# Changing a nanobody's interface with an HPr domain-containing protein

The target was an HPr domain-containing protein: MGSDESRYRCPLRIVNRLGLHARAAARFATAAGEYEAEVTVHFGGHSANGKSIMGLMMLAAGQGSDLELVIEGADAEQALESIQALVADGFGEAD

The starting binder was a nanobody, numbered sequentially along its chain: QVQLQESGGGLVQAGGSLRLSCAASGRTSSISAMGWFRQAPGKEREFVATISWSGGSTYYTDSVKGRFTISRDNAKNTVYLQMNSLKPDDTAVYYCAARIIEKGGPPEYLVKEYWGQGTQVTVSS

All structures and binding effects described here were computed, and none was measured.

1. The first change was E108G, in the binder's CDR3 loop. E108 lay against target R7 and R9 and formed salt bridges with both. Predicted affinity fell sharply, and the starting design remained the running best. The variant could not be placed reliably on the target, so its contacts were unknown. Glycine has no charge to offer the arginines and makes a loop more flexible, and either effect could have contributed.

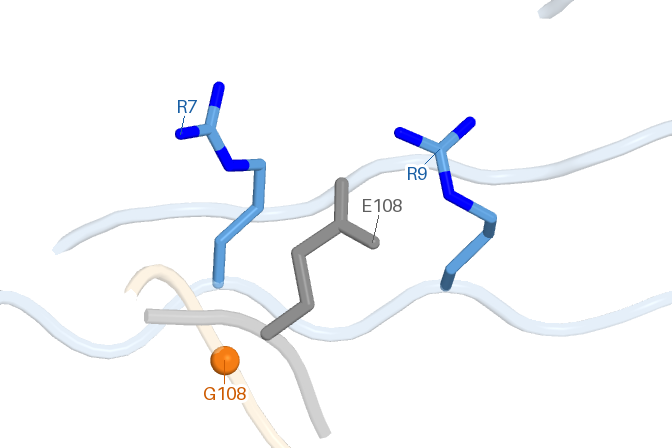
E108G is overlaid on the earlier pose near target R7 and R9, with the old side chain in gray, the new residue in orange and target residues in blue. Only one of the repeated predictions is pictured each time, with dashes for its possible hydrogen bonds; the text follows the consensus of the predictions, so the two can differ.

2. R99G removed another CDR3 side chain, one that rested on target Q84 and hydrogen-bonded to it. The result was a predicted loss, and the change was dropped. No dependable binding geometry emerged. Arginine's long, polar side chain probably helped tie the loop to the target helix carrying Q84, which glycine would be unable to do.

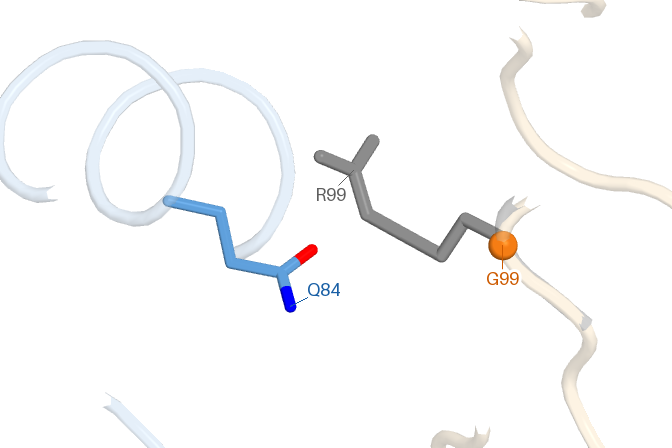
R99G is overlaid on the earlier pose beside target Q84.

3. E108K reversed the charge of the binder glutamate that paired with target R7 and R9. This brought a large predicted loss, and E108 stayed. The modelled complex was too uncertain to show new contacts, but a lysine would be expected to repel both arginines. Together with the glycine variant, this suggested that the position needed a negative charge.

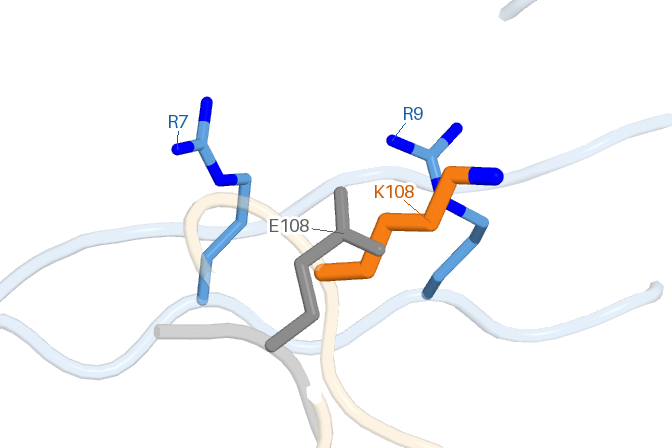
E108K is superimposed on the earlier pose with target R7 and R9.

4. G104E added an acidic side chain at a CDR3 position that had no consistent contact with the target. Predicted affinity rose, and the variant became the running best. E104 formed a salt bridge with target R9, while binder E108 gave up its own bridge to R9 and kept the one to R7. The likely benefit was that each arginine now had its own acidic partner, where previously the two had shared one.

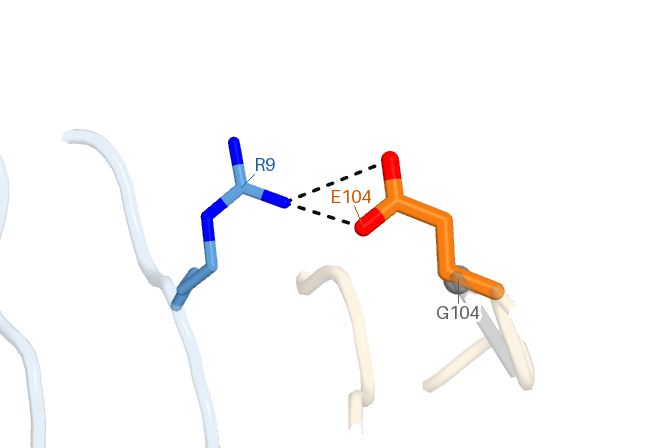
G104E is shown with target R9.

5. R99H was made in the design carrying E104, where binder R99 lay against target E81 and Q84 and hydrogen-bonded to Q84. Predicted affinity fell steeply, so arginine was retained. The variant's position on the target was uncertain. Histidine can form hydrogen bonds, but it is shorter and usually neutral, so it may have lacked both the reach to Q84 and a charge to complement E81.

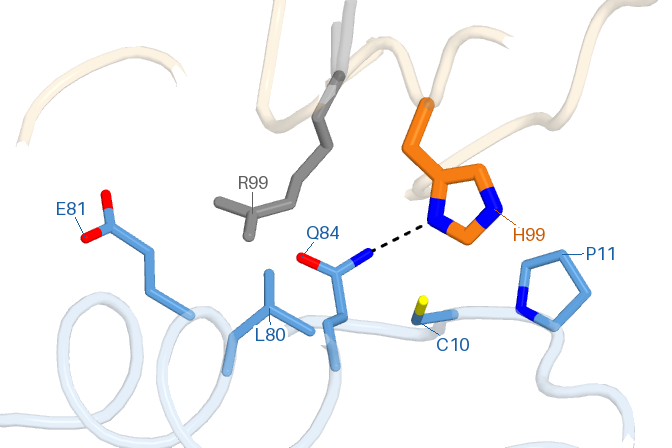
R99H is shown among target C10, P11, L80, E81 and Q84.

6. T50G in CDR2 was combined with E113I in CDR3. Binder T50 only grazed target A85, and E113 had similarly faint contact with target Q84. A large predicted loss followed, and neither change was kept. There was no trustworthy model of the complex, and such light original contacts did not explain the result. Either residue might have supported the binder's own shape, but their effects could not be separated.

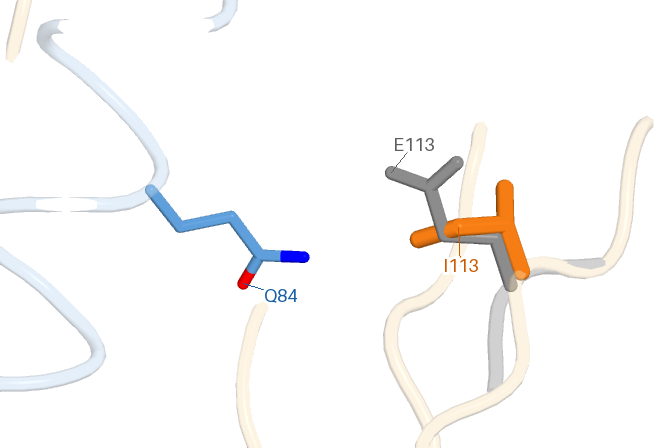
E113I is overlaid on the earlier pose next to target Q84.

7. R99F put an aromatic ring in place of the binder arginine that touched target E81 and hydrogen-bonded to Q84. The predicted loss was large, and the running best stood. No reliable arrangement was found for this variant. Phenylalanine supplies bulk without a charge or a hydrogen-bonding group. With glycine and histidine also disfavored, this polar part of the helix seemed to call for arginine's combination of length, charge and hydrogen bonding.

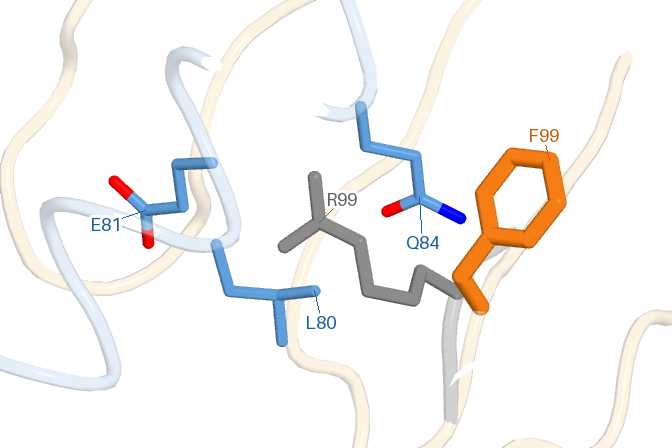
R99F is superimposed on the earlier pose near target L80, E81 and Q84.

8. Y59M in CDR2 came together with P107A in CDR3. Binder Y59 lay across target A85, L86 and D89 and hydrogen-bonded to D89, while P107 made a backbone hydrogen bond with target R7. Predicted affinity was essentially unchanged, and the pair was not adopted. M59 touched only A85, and A107 kept the backbone bond, which needs no particular side chain. Both changes may have been tolerated, or a cost at one position may have been offset at the other.

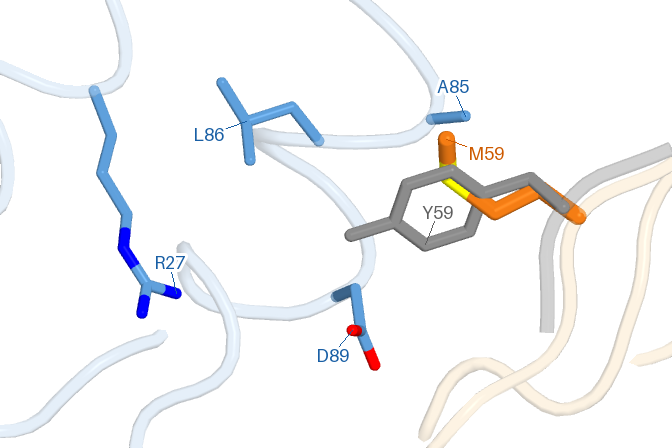
Y59M is shown with target R27, A85, L86 and D89.

9. S52N and I101F enlarged two binder side chains. S52, in CDR2, rested against target E81, and I101, in CDR3, against target Y8 and E77. Predicted affinity fell, so both changes were discarded. N52 had added a hydrogen bond to E81, and F101 reached L80 as well as Y8 and E77. These extra contacts did not account for the loss. Crowding or the cost of burying polar groups was possible, but neither change could be singled out.

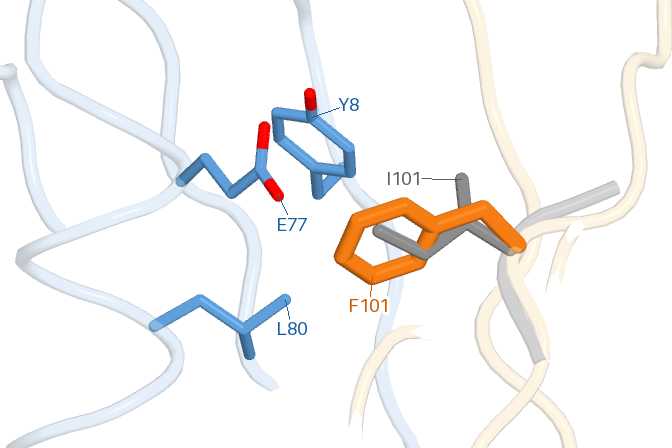
I101F is shown beside target Y8, E77 and L80.

10. Y109N shortened a CDR3 residue that nestled against target S6 and Y8. Its backbone also hydrogen-bonded to the backbone of target R7 and R9, as a neighboring strand in a sheet would. The variant showed a large predicted loss and was set aside. Its binding geometry was unresolved. Asparagine can in principle make the same backbone bonds, so the tyrosine ring probably mattered by covering the target surface and steadying the strand pairing.

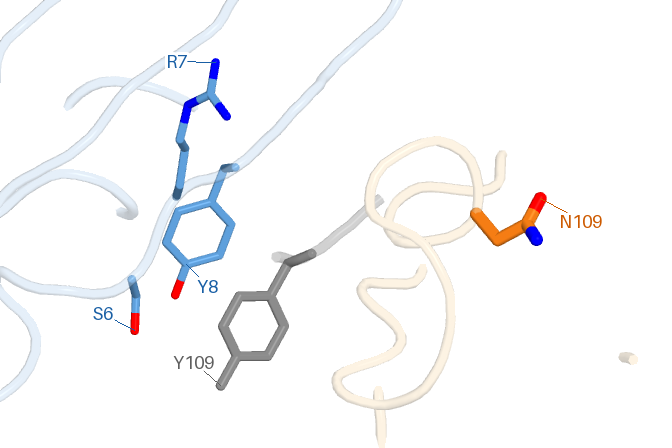
Y109N is overlaid on the earlier pose along target S6, R7 and Y8.

11. P107R replaced the CDR3 proline whose contact with the target was a backbone hydrogen bond to R7. Predicted affinity rose sharply, and R107 joined E104 in the running best. The arginine preserved the backbone bond, lay against target D4 and E5, and formed a salt bridge with D4. A long, positive side chain apparently suited this acidic loop near the target's N terminus, which proline had not reached.

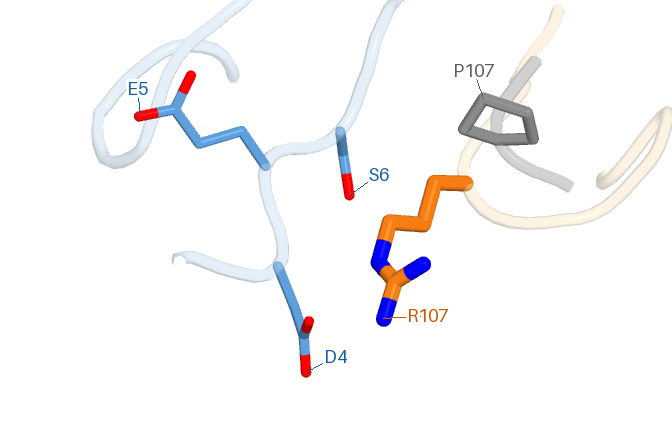
P107R is shown with target D4, E5 and S6.

12. E108D shortened the binder's acidic side chain by one carbon. In the running best, E108 leaned on target R7 and formed a salt bridge with it. Predicted affinity held about level, and the change was not taken up. D108 kept the bridge with less packing, while binder R107 shifted its own salt bridge from target D4 to E5. In light of the glycine and lysine variants, charge appeared to matter more than exact length at position 108.

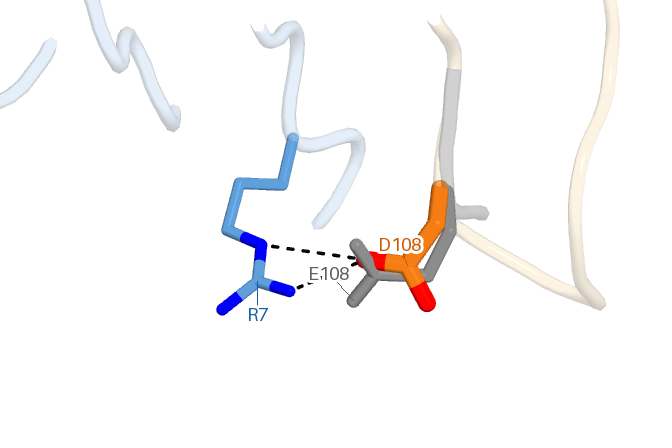
E108D is shown next to target R7.

13. R107K exchanged one positive side chain for another. Binder R107 touched target D4 and E5, formed a salt bridge with D4 and bonded through its backbone to R7. There was no clear predicted gain or loss, so arginine stayed. K107 kept the bond to R7, rested on D4 and hydrogen-bonded to the D4 backbone. This suggested that either long, basic residue could serve near the acidic loop, without a specific salt bridge.

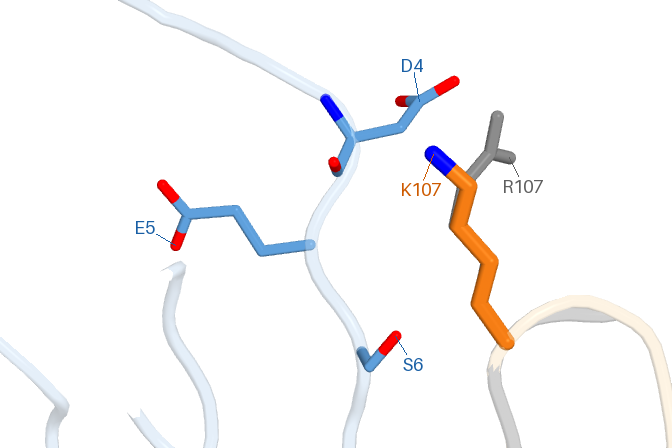
R107K is shown alongside target D4, E5 and S6.

14. Y59L altered the CDR2 tyrosine, which in the running best contacted target A85 and D89 and hydrogen-bonded to D89. Predicted affinity fell a long way, and tyrosine was kept. L59 touched only A85, so the lost contact with D89 was a plausible cost. However, methionine had also lost that contact in variant 8 with little net effect. Its flexible chain may have fitted better than branched leucine, or the different residues at binder position 107 may have affected the comparison.

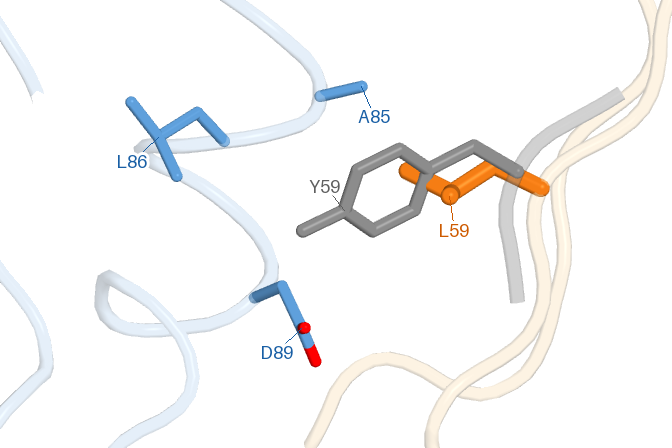
Y59L is shown near target A85, L86 and D89.

15. R107L and E108R changed neighboring charges in CDR3. Binder R107 engaged target D4 and E5 and the backbone of R7, while E108 paired with the R7 side chain. The combination produced a large predicted loss and was not carried forward. The complex could not be modelled with confidence. Leucine would give up the attraction to the acidic loop, and arginine at 108 would probably repel target R7, though the share of each change was unknown.

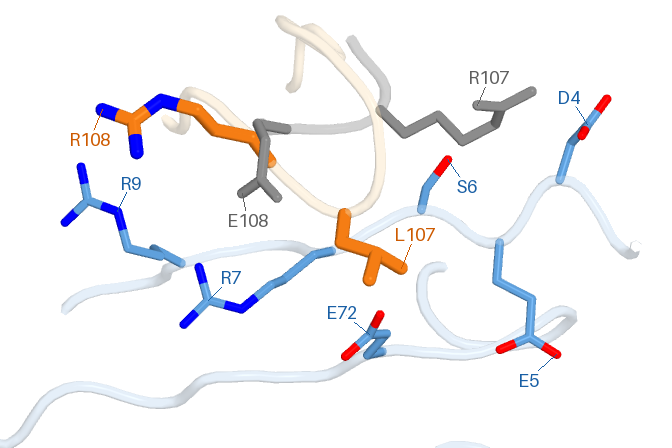
R107L and E108R are overlaid on the earlier pose with target D4, E5, S6, R7, R9 and E72.

16. S32A removed a hydroxyl group from a CDR1 residue that just brushed target E77 and E81. Predicted affinity hardly moved, leaving the running best in place. A32 stayed in marginal contact with the same glutamates. Elsewhere, binder R107 lost its salt bridge to target D4, and binder V111 lost its packing against target Y8 and R9. The hydroxyl seemed dispensable, and the more distant shifts carried no evident net cost.

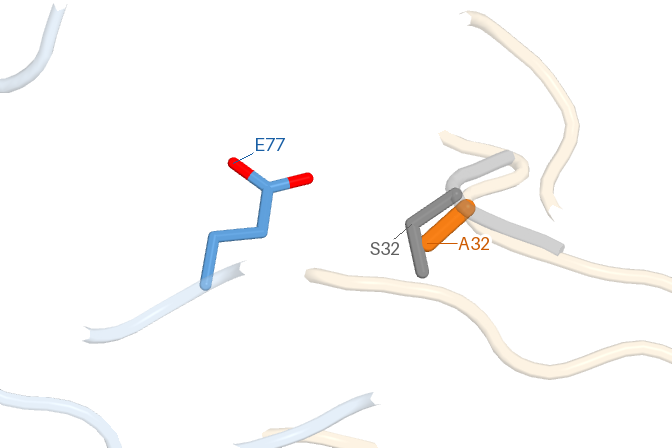
S32A is shown beside target E77.

17. Y109Q was paired with E113S, both in CDR3. Binder Y109 sat against target S6 and Y8 and made backbone bonds with R7 and R9, whereas E113 scarcely reached target Q84. The outcome was a predicted loss, and both changes were dropped. Q109 retained the backbone bonds and the Y8 contact but no longer touched S6. S113 remained peripheral, and binder R107 lost its bridge to target D4. A cost from removing the ring would agree with variant 10, although E113S could also have contributed.

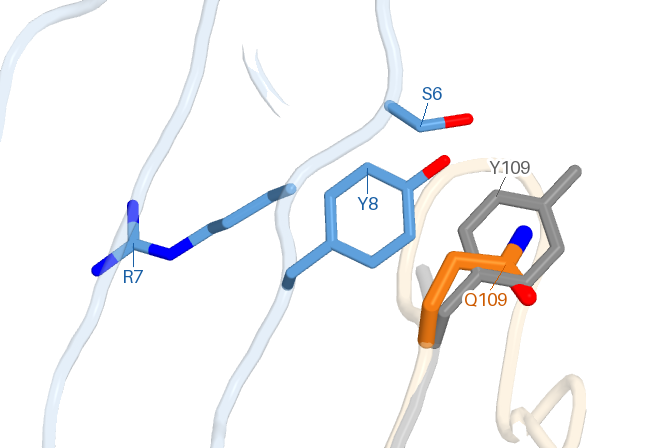
Y109Q is shown along target S6, R7 and Y8.

18. I101L and E108D made two conservative changes in CDR3. Binder I101 contacted target Y8 and E77, and E108 lay against target R7 in a salt bridge. The pair gave a predicted gain and became the running best. L101 touched only Y8, while D108 maintained the bridge to R7. Because E108D alone had made little difference in variant 12, the gain probably depended on I101L, by itself or together with D108. Leucine's shape may have fitted more comfortably beside Y8, but the contacts did not reveal a clear cause.

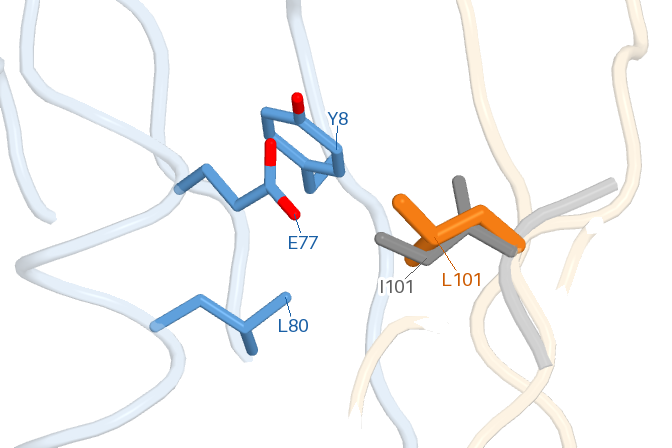
I101L is shown with target Y8, E77 and L80.

The best design overall carried I101L, G104E, P107R and E108D, and showed a large predicted gain over the start, with a confidently modelled interface.

Its sequence was: QVQLQESGGGLVQAGGSLRLSCAASGRTSSISAMGWFRQAPGKEREFVATISWSGGSTYYTDSVKGRFTISRDNAKNTVYLQMNSLKPDDTAVYYCAARILEKEGPRDYLVKEYWGQGTQVTVSS

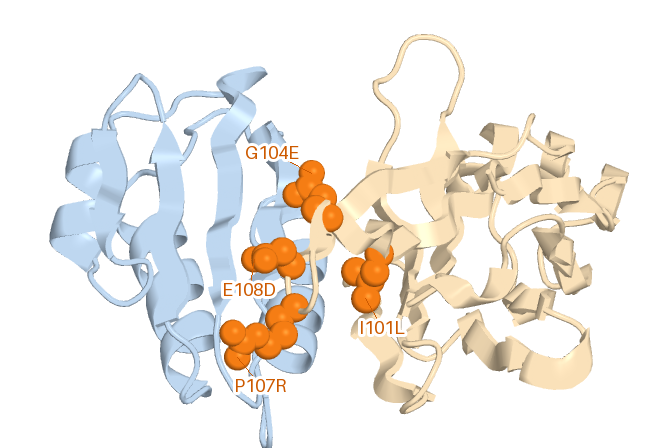
The whole final complex is shown with the target in pale blue, the binder in pale orange and the side chains that differ from the start as orange spheres.

The predictions favored a binder whose CDR3 paired with the target's R7 to R9 strand through the backbone of positions 107, 109 and 111, with side chains matched to the nearby charges. That meant glutamate at binder position 104 for target R9, either acidic residue at 108 for target R7, and arginine or lysine at 107 for the loop containing target D4 and E5. In the final complex R107 rested on E5 without a salt bridge, so no single ion pair there appeared essential. Around target Y8, the preferred binder residues were tyrosine at 109 and leucine at 101, the latter tested only alongside D108.

On the target's helical face, the predictions favored arginine at binder position 99 against E81 and Q84, and tyrosine at 59 against A85, L86 and D89. Binder framework residues F37, F47 and T61 covered target A88 and D89, while binder L110 and V111 lay along the strand, but none of these was varied. The changes to avoid, by these predictions, were removing or reversing the charge at 108, replacing R99 with a shorter, uncharged residue, trading the Y109 ring for an amide, and placing leucine at 59. The pairs T50G with E113I and S52N with I101F were also disfavored, even though the latter added contacts.